The target was the bacterial PTS fructose transporter subunit IIB.

Target sequence: MKIIAATGCPTGIAHTFMAKEALEEEAKKQGLTIKVETHGQEGVQNELTATDIAEADGVIIAADKDVHAERFAGKRVINVPVTRGIKDPAALIPQLLIKRHR

Starting nanobody, numbered sequentially rather than by an antibody scheme: QVQLVESGGGSVQAGGSLRLSCAASGNTSSIIIMGWFRQGPGKEREGVASILLKFNVTYYTDSVKGRFTISQDNAKNTIYLQMNSLKPEDTAMYFCAGTDNDDTGPFDLDKFNYWGRGTQVTVSS

The predicted pose of the binder on its target:
Amino acid sequence: MKIIAATGCPTGIAHTFMAKEALEEEAKKQGLTIKVETHGQEGVQNELTATDIAEADGVIIAADKDVHAERFAGKRVINVPVTRGIKDPAALIPQLLIKRHR
Amino acid sequence: QVQLVESGGGSVQAGGSLRLSCAASGNTSSIIIMGWFRQGPGKEREGVASILLKFNVTYYTDSVKGRFTISQDNAKNTIYLQMNSLKPEDTAMYFCAGTDNDDTGPFDLDKFNYWGRGTQVTVSS
């Protein structure tokens, strides 16, 4: 199972990388593969490729800025503030794994 | 208590190099970002370079990119600024600064809480 994520913060530089670290640590605990793209002051790092997006089973956006989410159209996306990615990654990743009932 | 102490300033001819050091002491574990600011004669204080310590991510103002390099030795709680290809316009008082505010841009002057007294760099033509 592969998860992708994008993090970013427009006002501070630390939150972007703190969220990346927290999501990577939680994915490791769950035995999941994750790739995290960061939207920092010097631009985008570890950018998600079209292949990364196509292969992903779910997307976490933990950002307070535009990360161009139109790229993720058709994927299951959880979109939260960057601070939620930092403080509560354990609540986010399982939501991608749970199918909703109608 | 956090103290920042700069060293390595001095006079140099244009084209020369200097290496600044900033040692942090006291309750340094809360510091998230350290960096260098400068203030030239009759000018406002401006950012030069900064480093997000835990992740070793560096930032530079455009005027120093390719010439200056910020680095850290976390075992010594010290950051460095290697200044190469110095120009007369680099003449300034250089200040080490730090912040424990995690909502800080790389050069948001108002949000840096800890400041050294500065070290003078003078570049003569």

All structures and changes in binding were predicted by a computational model, not measured.

The first step was F55Y in the binder's CDR2, where Phe55 lay against the target's helical residues Phe17, Met18 and Glu21. Predicted binding was essentially unchanged, and the starting design remained the parent. Tyr55 kept those contacts and added a hydrogen bond to Glu21, whose benefit may have been offset by the cost of shedding water.

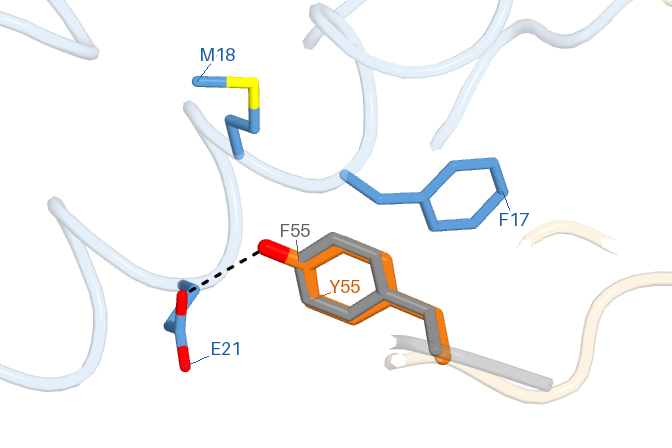
F55Y beside target Phe17, Met18 and Glu21, with the old side chain gray, the new one orange and target residues blue. Here and below, any dashes link polar atoms that lie close in one sampled model; the description keeps to bonds found in a majority of the models.

Next came I33T, P106L and K111Y. Ile33 touched target Ile13, Pro106 touched Ile13 and Gln41, and Lys111 had no consistent partner. Predicted affinity was far lower, and the model could not place the binder reliably. Disturbed nonpolar packing around Ile13 was a plausible cause, though no replacement was tested alone.

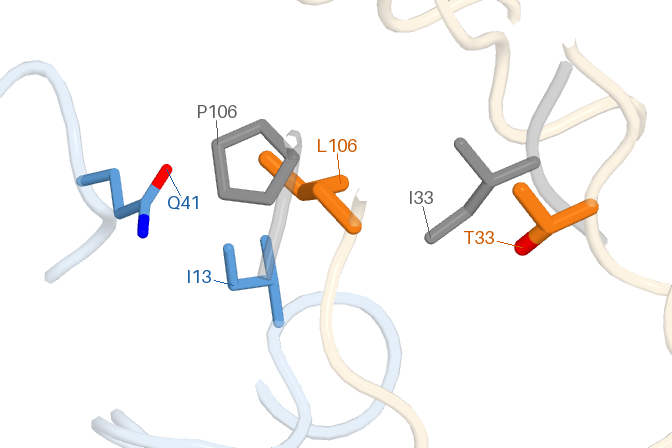
P106L and I33T near target Ile13 and Gln41.

F55R, D102G and T104L were made together. Phe55 covered target Phe17, Met18 and Glu21, Asp102 hydrogen-bonded to target His15, and Thr104 paired its backbone with that of target Ile13. Predicted binding became much weaker. No trustworthy complex emerged, perhaps because aromatic packing and a polar anchor were removed at once.

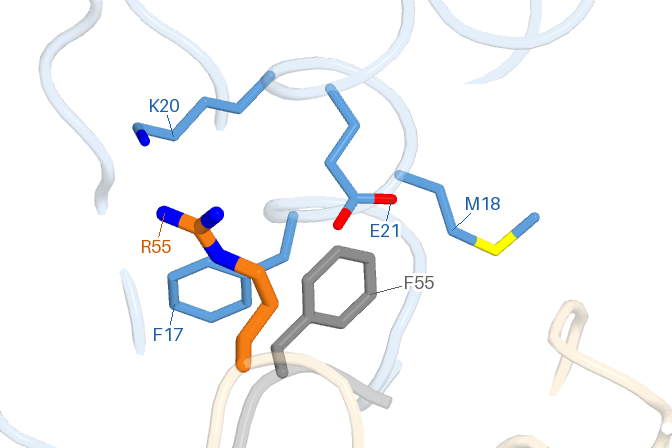
F55R with target Phe17, Met18, Lys20 and Glu21.

T104I changed only the CDR3 threonine whose backbone bonded to target Ile13. Predicted affinity was lower. Ile104 retained that bond, so the contacts did not explain the loss.

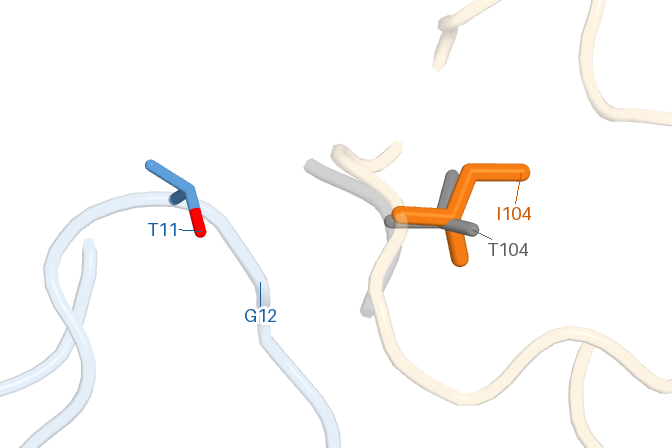
T104I next to target Thr11 and Gly12.

G105Y put a ring on a CDR3 glycine that shared a main-chain hydrogen bond with target Thr11. The model predicted far weaker binding and gave no reliable arrangement of the chains. This close approach probably left little room for a side chain, or required backbone angles best suited to glycine.

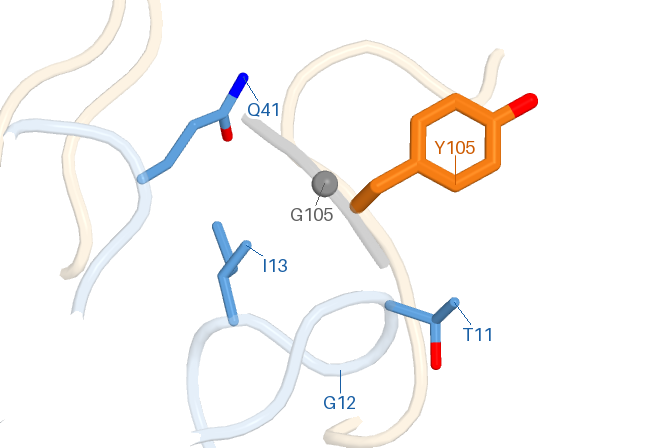
G105Y among target Thr11, Gly12, Ile13 and Gln41.

Farther along CDR3, D108I replaced an aspartate that only grazed target Thr11. Predicted affinity held about level, and the parent was retained. Ile108 made no persistent contact, suggesting a peripheral position.

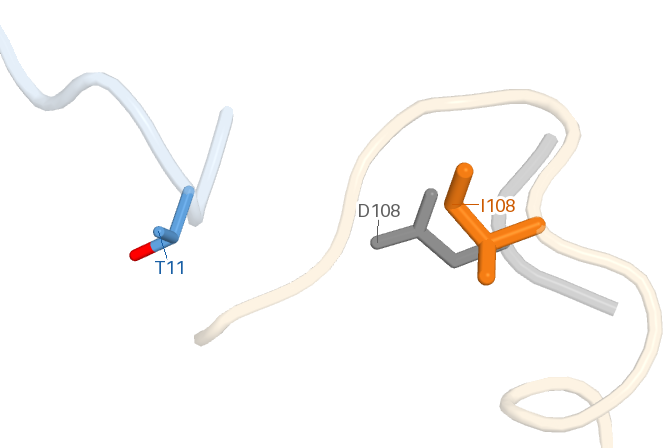
D108I and target Thr11.

L52I altered a CDR2 leucine resting on target Ala14 and Phe17. Predicted binding was stronger, and this variant became the parent. Ile52 kept both contacts and also reached target Ile13, while binder Ile32 gained contact with target Met18. Branching closer to the backbone apparently fitted this hydrophobic stretch of helix better, with no change in residue size.

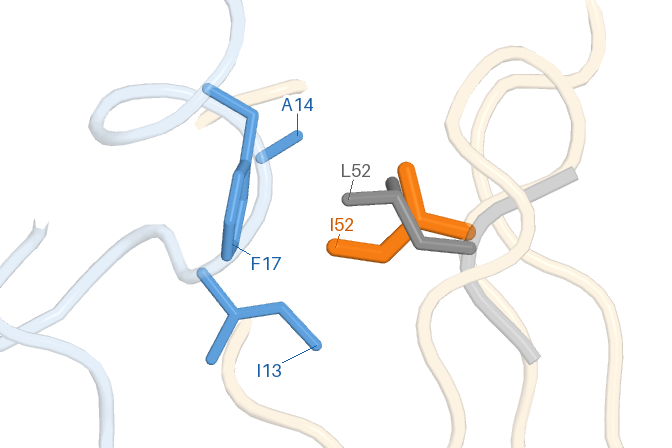
L52I against target Ile13, Ala14 and Phe17.

The following step combined I52L, V57I and T104L. Ile52 touched target Ile13, Ala14 and Phe17, Val57 touched Phe17, and Thr104 made its backbone bond to Ile13. Predicted affinity came out much lower. Leu52 no longer reached Ile13, although Ile57 and Leu104 preserved their contacts. Elsewhere, binder Ile32 left target Met18, and binder Asp103 lost hydrogen bonds to target Thr11 and Gly12. Poorer packing and a shifted CDR3 may both have contributed.

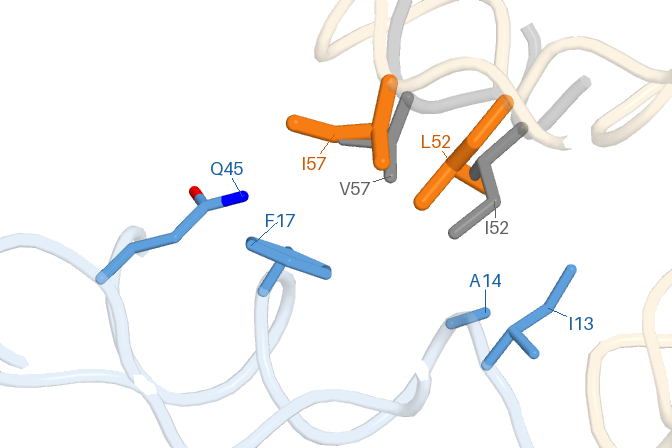
I52L and V57I with target Ile13, Ala14, Phe17 and Gln45.

I32V, K54R and D102T followed. Ile32 leaned on target Met18, Lys54 formed a salt bridge with target Glu21, and Asp102 hydrogen-bonded to target His15 while touching Met18. There was no appreciable change in predicted binding, so the parent stayed. Val32 only brushed target Ala14, Arg54 kept the salt bridge, and Thr102 kept a side-chain hydrogen bond to His15, though not the backbone one. These replacements seemed to conserve the chemistry that mattered.

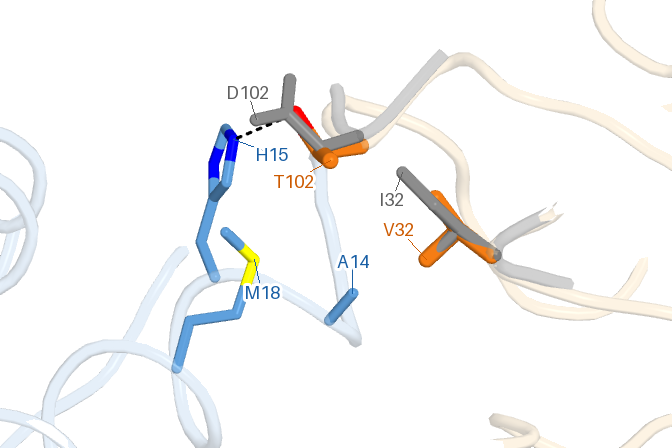
D102T and I32V near target Ala14, His15 and Met18.

Another step joined K54R, F55Y and P106S. Lys54 paired with target Glu21, Phe55 lay over Phe17, Met18 and Glu21 in that helix, and Pro106 rested against target Ile13 and Gln41. Predicted affinity was higher, and all three were carried into the new parent. Arg54 held the salt bridge, Tyr55 added a hydrogen bond to Glu21, and Ser106 bonded to Gln41 through both backbone and side chain. Binder Ile32 lost its Met18 contact. Since F55Y and K54R had appeared in neutral steps, serine's polar match to glutamine was a tempting explanation, but its contribution was never isolated.

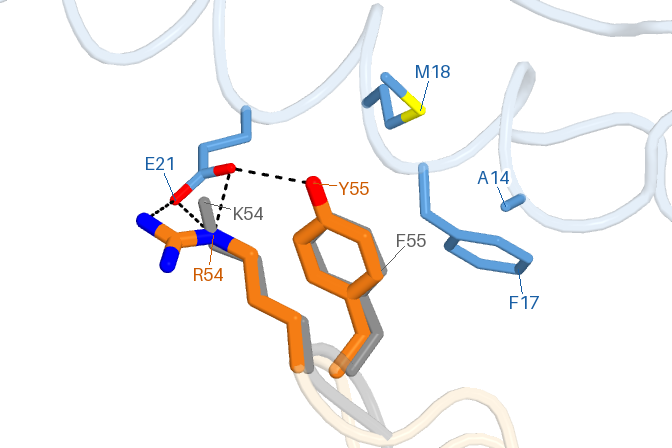
F55Y and K54R beside target Ala14, Phe17, Met18 and Glu21.

In CDR1, I32Q replaced an isoleucine that now just skimmed target Ala14. Binding was predicted to be weaker. Gln32 found no stable partner, and binder Asp102 lost its backbone hydrogen bond to target His15. A nonpolar residue here may have supported CDR3 indirectly, consistent with the earlier tolerance of valine.

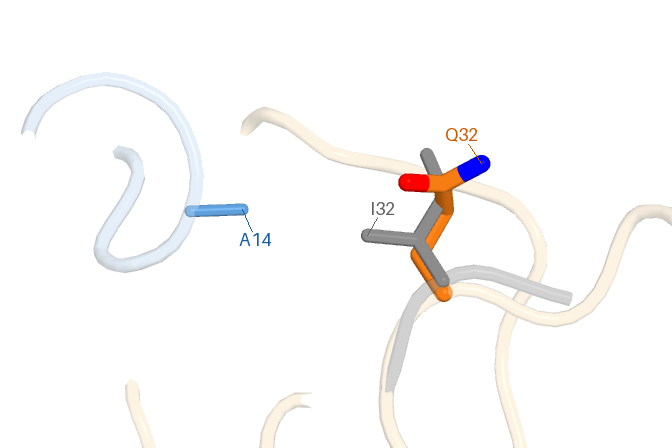
I32Q and target Ala14.

D102Y exchanged the aspartate that held target His15 through side-chain and backbone hydrogen bonds. The result was far lower predicted affinity. Tyr102 kept the backbone bond and lay against target His15 and Met18, but the side-chain bond vanished. Added bulk apparently could not substitute for a short polar group positioned to meet the histidine ring.

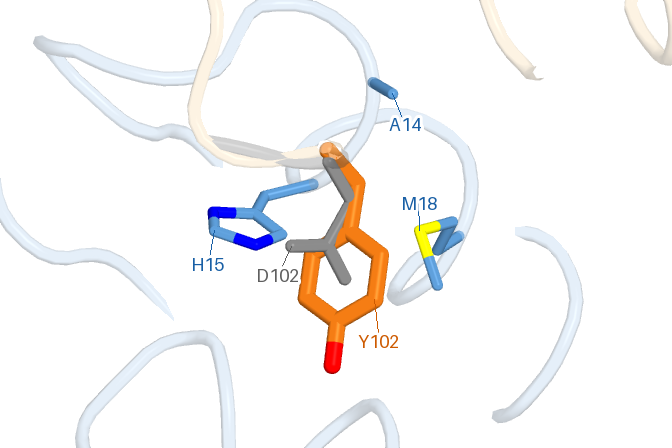
D102Y with target Ala14, His15 and Met18.

I52L, Y55F and S106P restored three starting residues. Ile52 contacted target Ile13, Ala14 and Phe17, while Tyr55 and Ser106 hydrogen-bonded to target Glu21 and Gln41, respectively. Predicted binding was much weaker. Leu52 lost Ile13, and Phe55 and Pro106 offered packing without those hydrogen bonds, losses that probably added up. Arg54, the only remaining difference from the start, did not sustain the gains alone.

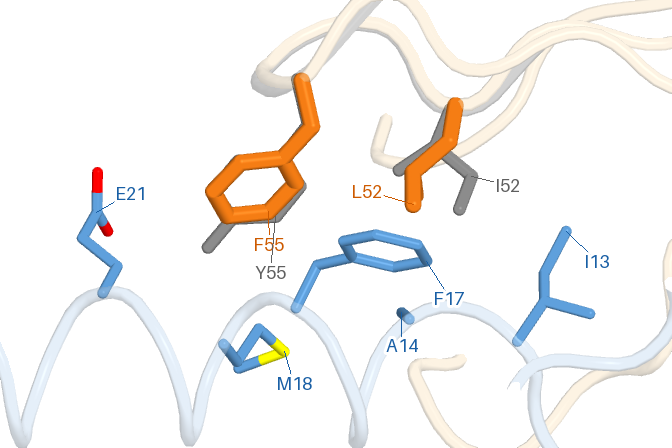
Y55F and I52L near target Ile13, Ala14, Phe17, Met18 and Glu21.

D102G removed the side chain that touched and hydrogen-bonded to target His15. Affinity was predicted to be far lower. Gly102 made only glancing contact with the target from Gly12 through His15. Alongside the tyrosine and threonine variants, this pointed to the importance of the side-chain hydrogen bond, although extra loop flexibility could also have hurt.

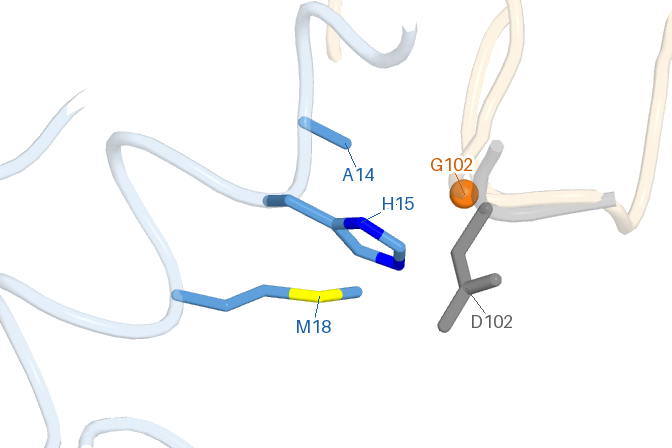
D102G beside target Ala14, His15 and Met18.

D102N, D103T and D108P replaced three CDR3 aspartates. Asp102 bonded to target His15, Asp103 touched that histidine and bonded to target Thr11 and the Gly12 backbone, and Asp108 scarcely reached Thr11. Much weaker binding was predicted, with no dependable placement of the binder. The hydrogen-bond network may have broken, or proline may have distorted the loop; the step could not separate these possibilities.

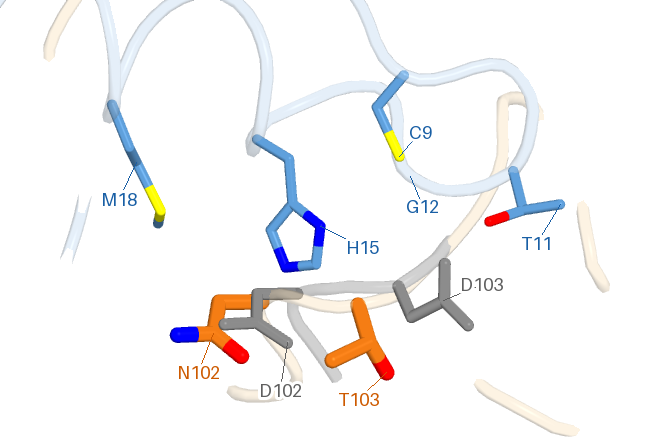
D102N and D103T among target Cys9, Thr11, Gly12, His15 and Met18.

In CDR2, R54S, Y55N and Y59E were combined. Arg54 paired with target Glu21, Tyr55 covered target Phe17, Met18 and Glu21, and Tyr59 lay against target Ile13, Gln41 and Glu42. Predicted affinity fell far below the parent's, and the bound geometry was uncertain. Likely reasons included the loss of aromatic surface and a positive charge, along with a new negative charge near Glu42.

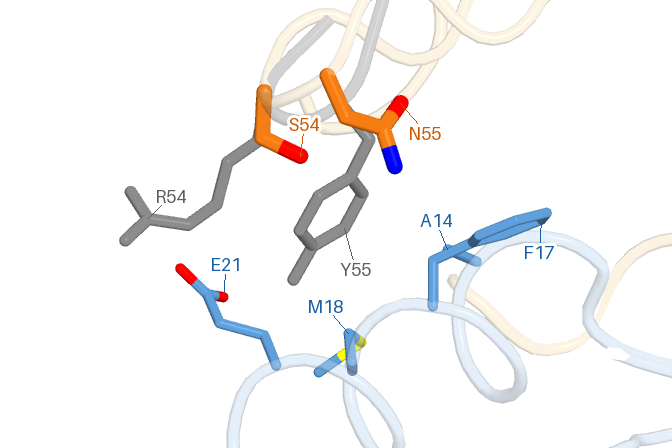
Y55N and R54S overlaid on the parent's pose, with target Ala14, Phe17, Met18 and Glu21.

L53T changed a CDR2 leucine with no lasting target contact. Predicted binding stayed about the same, and the replacement was not kept. Thr53 likewise did not engage the target, which probably explained the tolerance.

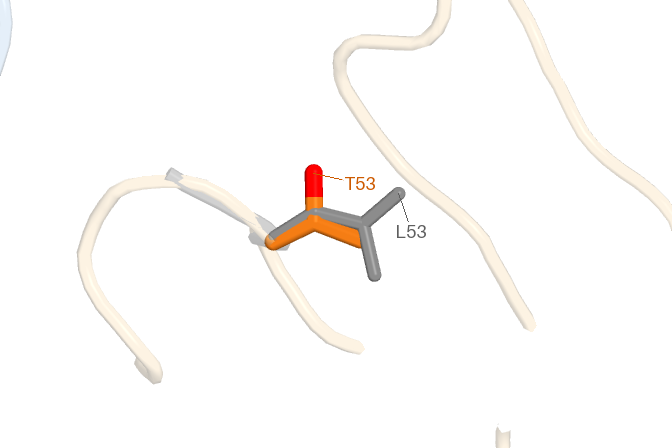
L53T, with no target residue close enough to draw.

The best design carried L52I, K54R, F55Y and P106S. Its interface was modelled with confidence, and its predicted binding was far stronger than that of the starting nanobody.

Final sequence: QVQLVESGGGSVQAGGSLRLSCAASGNTSSIIIMGWFRQGPGKEREGVASIILRYNVTYYTDSVKGRFTISQDNAKNTIYLQMNSLKPEDTAMYFCAGTDNDDTGSFDLDKFNYWGRGTQVTVSS

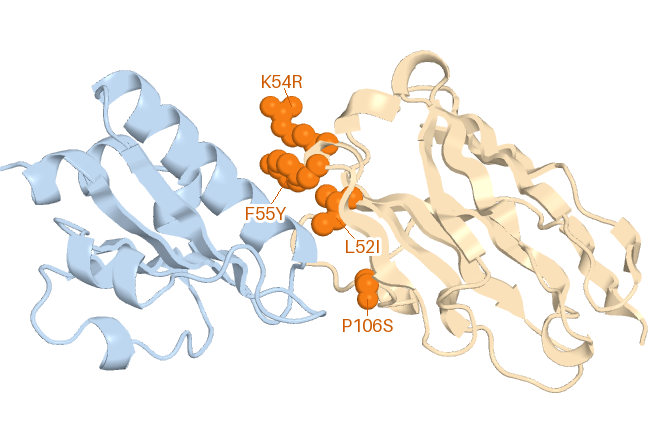
The whole final complex, with the target pale blue, the binder pale orange and side chains that differ from the start as orange spheres.

Overall, the predictions favored a binder that covered the target's hydrophobic Ile13, Ala14, Phe17 and Met18 with aliphatic residues at 33, 52 and 57 and aromatic rings at 55 and 59. Isoleucine was preferred to leucine at 52. Positive side chains at binder 54 and framework position 65 complemented target Glu21 and Glu42, although Lys65 was never varied.

In CDR3, the predictions favored a short hydrogen-bonding side chain at 102 for target His15, Asp103 for target Thr11 and Gly12, and Thr104 and Gly105 for close backbone pairing. Ser106 suited target Gln41, at least alongside binder Arg54 and Tyr55. They argued against tyrosine or glycine at 102, a larger hydrophobic residue at 104, bulk at 105, glutamine at 32, and stripping CDR2 of its rings and positive charge together. Binder positions 53 and 108 tolerated the single replacements tried.